Client: Which surface does this minibinder cover on its target, the phage gp6-like head-tail connector protein from Paenibacillus?

Target sequence: MLTTIEKVKSQLGILIEDTSEDINLNMYILAASQAIESFCRRSFKKQTYTEVLDGSGSSFLVLRNFPVFSGLATMDKEEFDVEANEDGILFLPKGWNTGQRNITVRYEAGYVLPGDDSVDNPRTLPEAVEVACIFVVQGMLQNPTAIGVKSERVGDISVTYGDTDALFSSTVQALLAPYVGRWV

Starting binder: SSAAEALFAIAFRRLIDLQEAIDDGDDDGSEDYEQQVELMAQFLEKNGDDDSEDADEFRRRVRDQ

Co-folded model of the target and the binder:
Amino acid sequence: MLTTIEKVKSQLGILIEDTSEDINLNMYILAASQAIESFCRRSFKKQTYTEVLDGSGSSFLVLRNFPVFSGLATMDKEEFDVEANEDGILFLPKGWNTGQRNITVRYEAGYVLPGDDSVDNPRTLPEAVEVACIFVVQGMLQNPTAIGVKSERVGDISVTYGDTDALFSSTVQALLAPYVGRWV
Amino acid sequence: SSAAEALFAIAFRRLIDLQEAIDDGDDDGSEDYEQQVELMAQFLEKNGDDDSEDADEFRRRVRDQ
């Protein structure tokens, strides 16, 4: 989650001991967090990720999530360490072998989220991302009908999913812009 | 309501993403997965038309895969 219920309650003037709205507030925080990750096309939580990627022959391989701390790349049958990288762009001077799904990267990346922090493991999630999350939650609470439902048809199948585009003001988008994934 | 339906759909997408990460052997999301299942079930109890039966059915279906 990109913010905590305690911070949302504080912003709303709700006492911590008043738990009557906790179920709905946690659902709004979850939905806002998911919407922000979808908008940024990346995940924020510091954890291990696995990606299967196509080699292009270029020296650059773009991971979904950043900053990267460590990892292991398997290219065809070769294994080698992934170095720390702020942008999620892995440089290999000899180039990444051309292929389809011939590269697997298992790596640690992301930020220590609000609520996951401790004295020995302080939060690293940028303040702008948490502020964006709080703004999206507030928008959901002030206008619950702003949350839409979209349906798409893929062949003979209809797929239904949530739509939060109306909640992404120019302010929210400006706060998130530095953290949008480079690919895609 | 359409707002409640939309929130549930967004939450369900995250639940799918958590399951895929677990299946890939990524970070152990089992506690996050179970906590989110319980939150979604409680949301159905609070906001659903037949709250207790729908929530229990949701819990069973998710655990059965």

Consultant: The binder's first two helices lie across a helical face of the target that includes Ile23, Met27, Leu30 and Ala31. Helix 1 also meets target Ile147 and Tyr161, while an acidic stretch of the binder reaches target Lys45 and Arg106. The complexes are all models, so every binding outcome is a prediction rather than a measurement.

Client: Binder Asp54, in helix 3, has no stable contact with the target. What does p.Asp54Leu do?

Consultant: It scores above the start and becomes the working design. Leu54 packs against target Val154, Ile157 and Val159, a hydrophobic patch that probably suits leucine better than a carboxylate. Binder Phe12 and Arg13 also gain contacts nearby, though Asp17 loses its hydrogen bond to target Gln34.

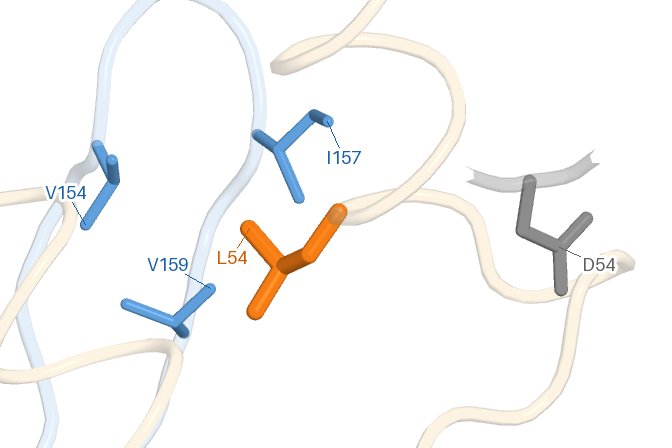
The p.Asp54Leu site by Val154, Ile157 and Val159, with the old binder overlaid on the new pose, the old side chain gray, the new orange and target residues blue. Throughout, dashed lines are the polar contacts of just the one model drawn; the description keeps to bonds found in a majority of the models.

Client: Loop residue Asp26 forms a salt bridge with target Arg106, and Leu54 sits on that patch. What about p.Asp26Ala with p.Leu54Arg?

Consultant: That is a predicted loss. Ala26 only grazes target Gln47, and Arg54 finds no lasting partner. Losing either the bridge or the hydrophobic packing could be responsible.

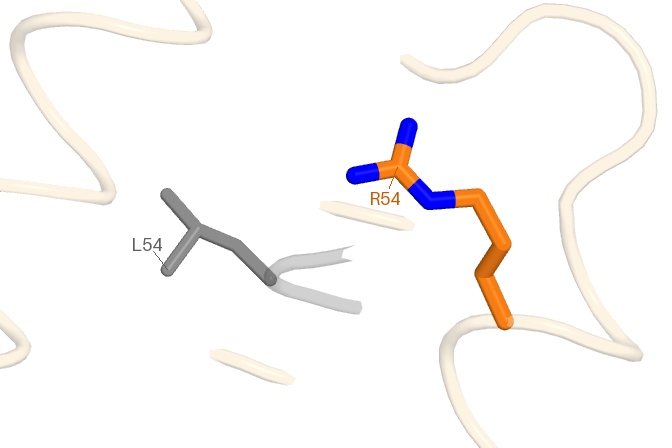
The p.Leu54Arg site, old binder overlaid on the new pose, with no target residue near enough to draw.

Client: In helix 1, Arg13 pairs with target Glu152 and hydrogen-bonds to the backbone of target Arg153. How does p.Arg13Glu fare?

Consultant: It scores about level and is not kept. Glu13 hydrogen-bonds to target Ser151 instead, which may offset the missing salt bridge.

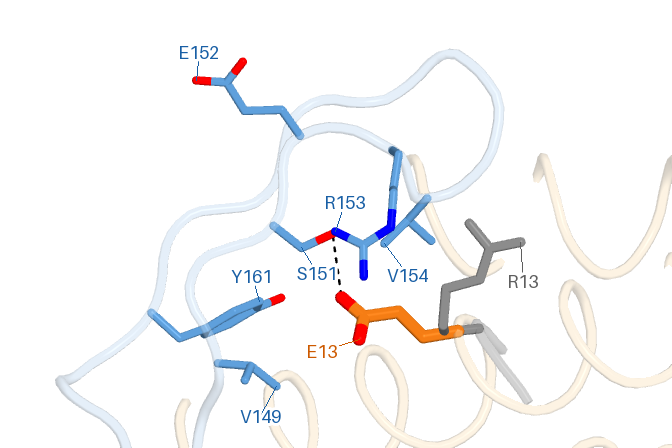
The p.Arg13Glu mutation beside target Ser151, Glu152 and Arg153.

Client: Ile10, in helix 1, touches target Ala31, Gln34 and Tyr161. Suppose p.Ile10Val comes with p.Leu54Asp at the Val154 patch?

Consultant: The variant is less likely to bind, by the model. Val10 still meets Ala31 and Gln34, but Asp54 lets go of the patch. That lost packing is a plausible cause, although the pair cannot be separated here.

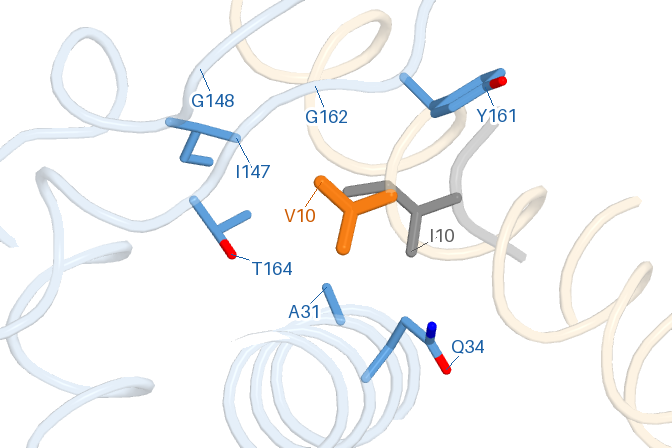
The p.Ile10Val mutation among target Ala31, Gln34, Ile147 and Tyr161.

Client: And p.Leu54Lys alone, replacing the leucine against target Val154, Ile157 and Val159?

Consultant: It scores below the working design. Lys54 makes no stable contact, and binder Arg13 and Glu53 lose contacts too. Neither charge engages this patch, which suggests that it needs a nonpolar partner.

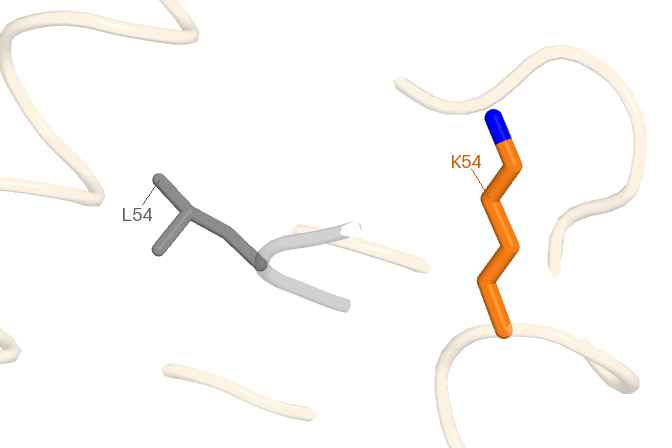
The p.Leu54Lys site, old binder overlaid on the new pose, with no target residue in drawing range.

Client: In helix 2, Leu39 rests against target Ile23, Asn26 and Met27, while Lys46 touches Ile23 and hydrogen-bonds to the target's Ser20 backbone. What follows from p.Leu39Lys with p.Lys46Ala?

Consultant: A large predicted loss. Lys39 merely brushes target Met1 and Met27, and Ala46 keeps Ile23 but loses the hydrogen bond. A charge on a largely nonpolar surface is probably costly, and the missing bond may add to that.

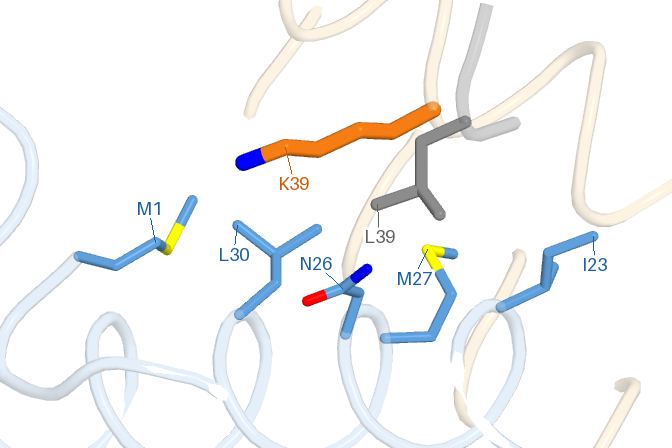
The p.Leu39Lys mutation near target Met1, Ile23, Asn26 and Met27.

Client: Binder Arg14, Ile16 and Asp28 touch target Leu30, Val154 and Gln47 respectively, and Leu54 covers its patch. What of p.Arg14Met, p.Ile16Ser, p.Asp28Ser and p.Leu54Arg together?

Consultant: They score far below the working design. The binder cannot be placed reliably, so no new contacts can be read. Removing hydrophobic partners of Val154 may contribute.

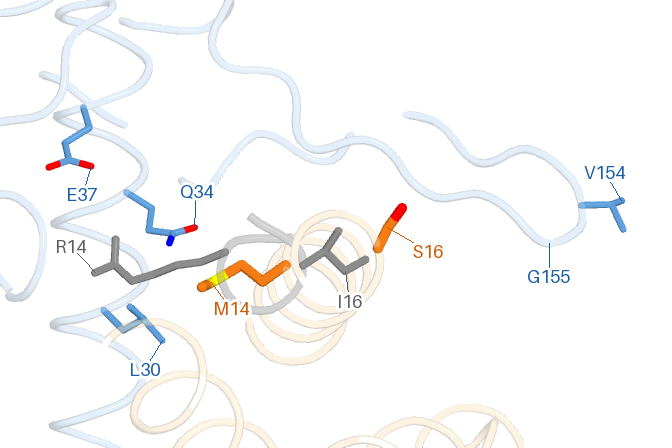
The p.Arg14Met and p.Ile16Ser mutations with target Leu30, Gln34, Glu37 and Val154.

Client: Glu57, in helix 3, lies against target Ile157. Does p.Glu57Met matter?

Consultant: The prediction is essentially unchanged, and Glu57 stays. Met57 touches Ile157 while binder Leu54 stops doing so, so one contact may simply replace another.

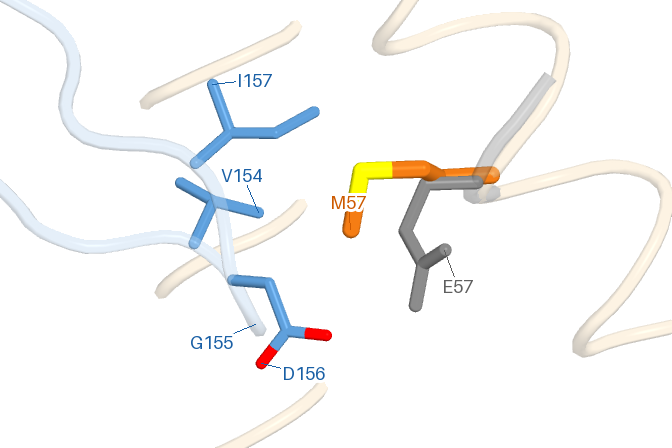
The p.Glu57Met mutation beside target Val154, Asp156 and Ile157.

Client: Back at Arg13, with its links to target Glu152 and Arg153, what does p.Arg13Asp give?

Consultant: Neither a predicted gain nor a loss, so arginine remains. Asp13 leans on target Val159. With both acidic replacements tolerated, the salt bridge seems dispensable.

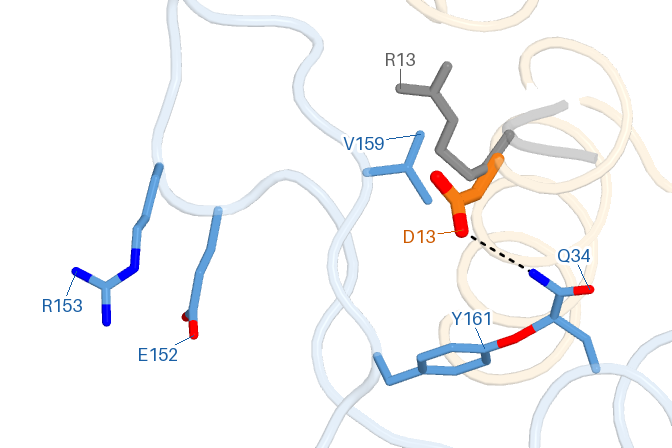
The p.Arg13Asp mutation with target Glu152, Arg153 and Val159.

Client: In helix 1, Ala6 touches target Ile147, and Ile10 meets target Ala31, Gln34 and Tyr161. How about p.Ala6Arg with p.Ile10Val?

Consultant: This variant is more likely to bind, by the model, and both mutations enter the working design. Arg6 hydrogen-bonds to the backbone of target Thr145 and Ile147 and packs against both, plus Tyr161. Val10 fits against target Ala31, Gln34 and Gly148. Arginine can reach backbone oxygens and donate bonds that alanine's side chain cannot, a plausible benefit, but neither mutation is tested alone.

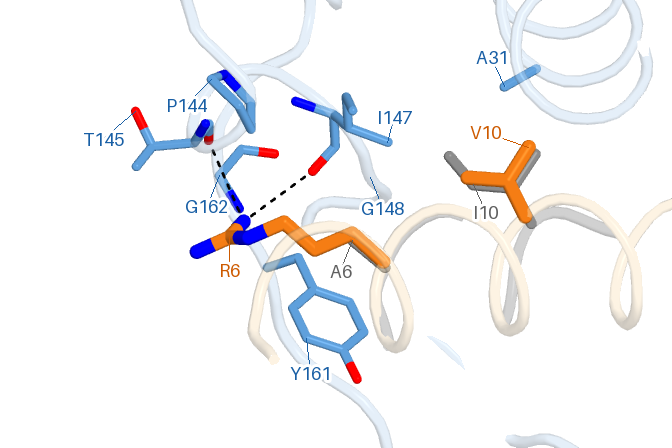
The p.Ala6Arg and p.Ile10Val mutations among target Ala31, Thr145, Ile147, Gly148 and Tyr161.

Client: Arg14 now touches target Leu30 and pairs with Glu37, and the binder's Gly25 backbone bonds to target Arg106. Binder Gln42 and Glu53 touch target Ile23 and Ile157 respectively. What about p.Arg14Met, p.Gly25Glu, p.Gln42Val and p.Glu53Tyr?

Consultant: The predicted loss is large. No dependable arrangement of the complex emerges, so contacts cannot explain it. Losing a salt bridge or a flexible loop glycine could play a part.

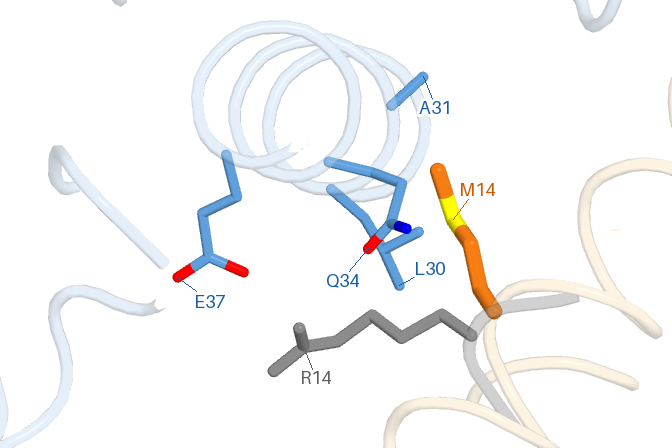
The p.Arg14Met site, with the variant overlaid on the earlier pose, near target Leu30, Gln34 and Glu37.

Client: Ala21, in helix 1, has no regular target partner. What happens with p.Ala21Arg?

Consultant: It scores about the same, and the working design stands. Arg21 hydrogen-bonds to target Gln47, but a polar contact at the rim may do little more than replace bonds to water.

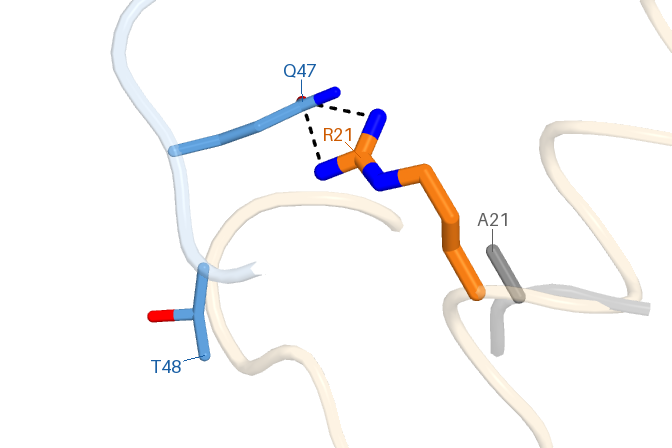
The p.Ala21Arg mutation beside target Gln47 and Thr48.

Client: Val10 sits against target Ala31, Gln34 and Gly148, and binder Gly25 bonds to target Arg106. What do p.Val10Tyr and p.Gly25Tyr do?

Consultant: By the model, binding becomes far less likely. The binder's placement is uncertain. Tyrosine may be too bulky for valine's niche, or replacing glycine may strain the loop.

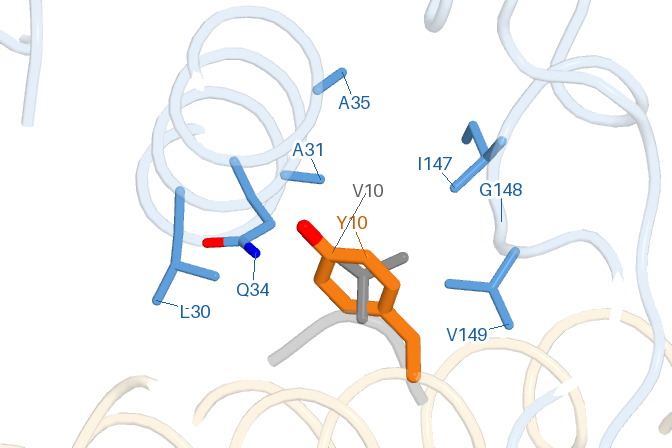
The p.Val10Tyr site, with the variant overlaid on the earlier pose, among target Ala31, Gln34 and Gly148.

Client: Phe12, in helix 1, contacts target Val154. And p.Phe12Lys?

Consultant: It scores far below the working design, with no trustworthy docking. This mutation stands alone, so position 12 matters, probably because a charged side chain cannot replace nonpolar packing against valine.

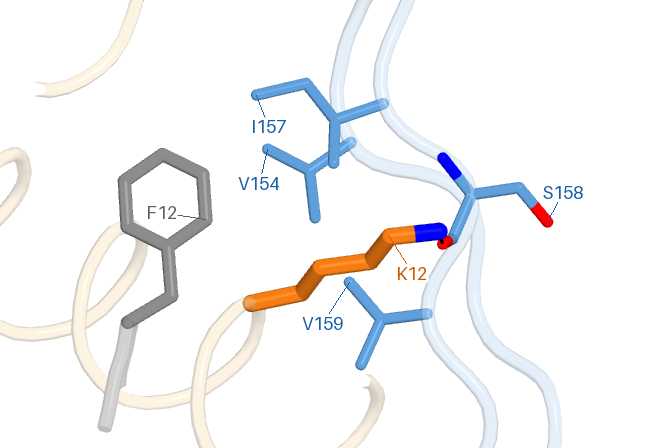
The p.Phe12Lys mutation near target Val154, Ile157 and Val159.

Client: Consider p.Phe12Leu, p.Ala21Arg, p.Gln36Leu and p.Gln42Ala. Phe12 meets target Val154, Ala21 lacks a partner, and in helix 2, Gln36 and Gln42 touch target Leu30 and Ile23 respectively.

Consultant: Together they bring a predicted gain, and all four are carried forward. Leu12 keeps Val154, Arg21 bonds to target Gln47, Leu36 only skims Leu30, and Ala42 keeps Ile23. These contacts do not clearly explain the gain, though leucine apparently preserves the nonpolar character needed at 12.

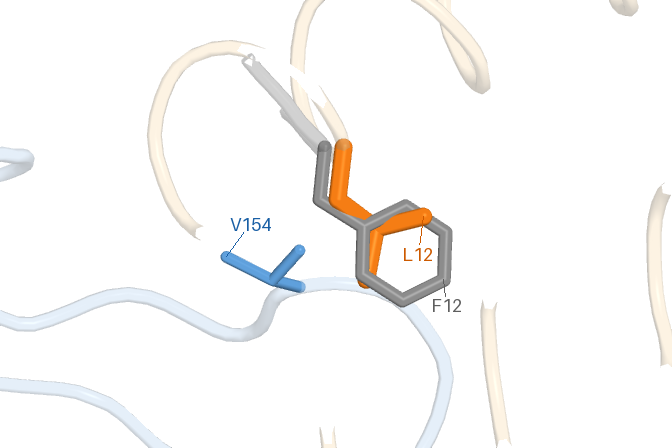
The p.Phe12Leu mutation against target Val154.

Client: Binder Ala9 touches target Tyr161, Asp32 pairs with target Lys45, Leu36 skims target Leu30, and Glu57 lies near the similarly charged target Asp156. What of p.Ala9Leu, p.Asp32Ser, p.Leu36Ala and p.Glu57Asp?

Consultant: The variant scores below the working design. Leu9 shifts to target Val154 and Val159, Ser32 and Ala36 hardly reach their partners, and Asp57 remains near Asp156. Losing the Lys45 bridge and binder Arg21's hydrogen bond may outweigh new contacts elsewhere, including binder Arg14's bridge to target Glu37.

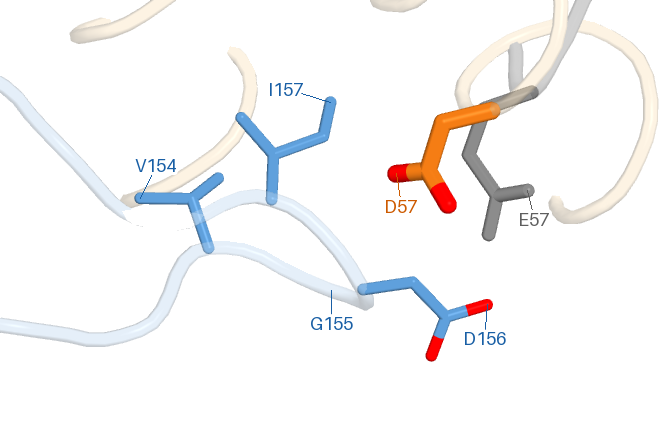
The p.Glu57Asp mutation beside target Asp156 and Ile157.

Client: Binder Glu5 grazes target Tyr161, Arg6 bonds to target Thr145 and Ile147, Ala11 touches target Met27, and Phe43 covers target Ile23, Asn24 and Met27. How do p.Glu5Gln, p.Arg6Gln, p.Ala11Ile and p.Phe43Met fare?

Consultant: They give a large predicted loss, and the modelled complex is too uncertain to read. Removing arginine's backbone bonds or disturbing the fit around Met27 are both possible causes.

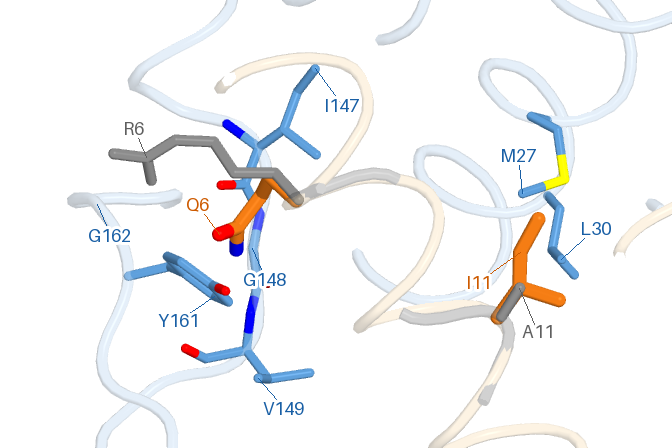
The p.Arg6Gln and p.Ala11Ile sites, with the variant overlaid on the earlier pose, near target Met27, Ile147 and Tyr161.

Client: What about p.Leu39Ala, where leucine lies on target Ile23, Asn26 and Met27?

Consultant: That variant is far less likely to bind, by the model. Ala39 holds no stable contact, presumably because a methyl group cannot span the gap that leucine fills.

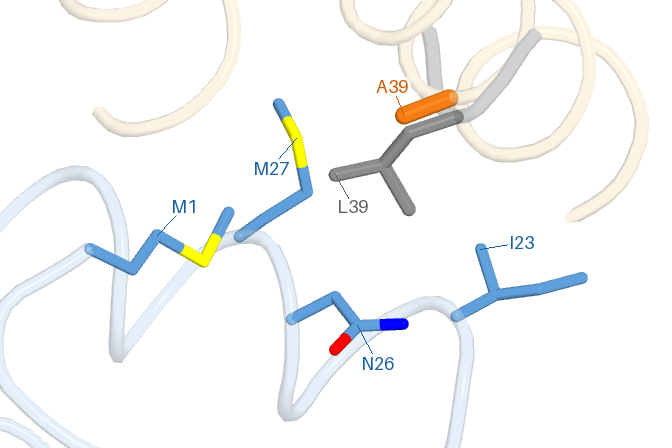
The p.Leu39Ala mutation with target Ile23, Asn26 and Met27.

Client: Which design comes out best overall?

Consultant: The one carrying p.Ala6Arg, p.Ile10Val, p.Phe12Leu, p.Ala21Arg, p.Gln36Leu, p.Gln42Ala and p.Asp54Leu. It scores far above the start, and its interface is predicted with confidence.

Its sequence is: SSAAERLFAVALRRLIDLQERIDDGDDDGSEDYEQLVELMAAFLEKNGDDDSELADEFRRRVRDQ

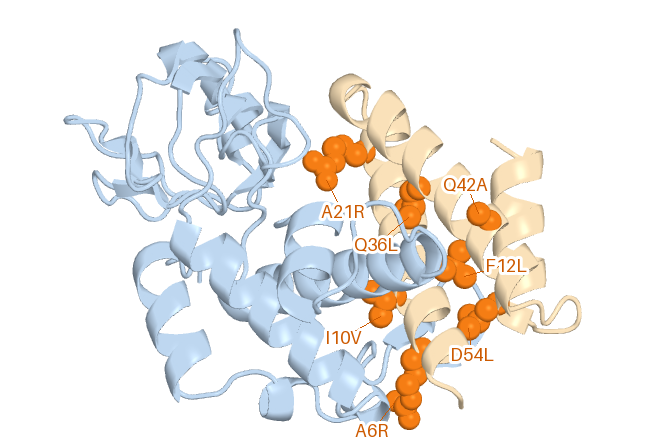
The whole final complex, with the target pale blue, the binder pale orange and side chains that differ from the start as orange spheres.

Client: So what does this target want from a binder?

Consultant: The predictions favor substantial hydrophobic side chains on two target patches: leucine at binder position 39 against Ile23 and Met27, and leucine at 54 with leucine or phenylalanine at 12 around Val154 and Ile157. Single mutations show that each of these positions matters. On evidence from combined mutations only, they also favor Arg6 reaching the target backbone, a compact Val10, and keeping Asp26 and Asp32 opposite target Arg106 and Lys45. Binder positions 13, 21 and 57 appear tolerant. The predictions argue against charge at 12 or 54 and against shrinking 39, and less certainly against lysine at 39, a bulky ring at 10, or replacing Arg14 or Gly25.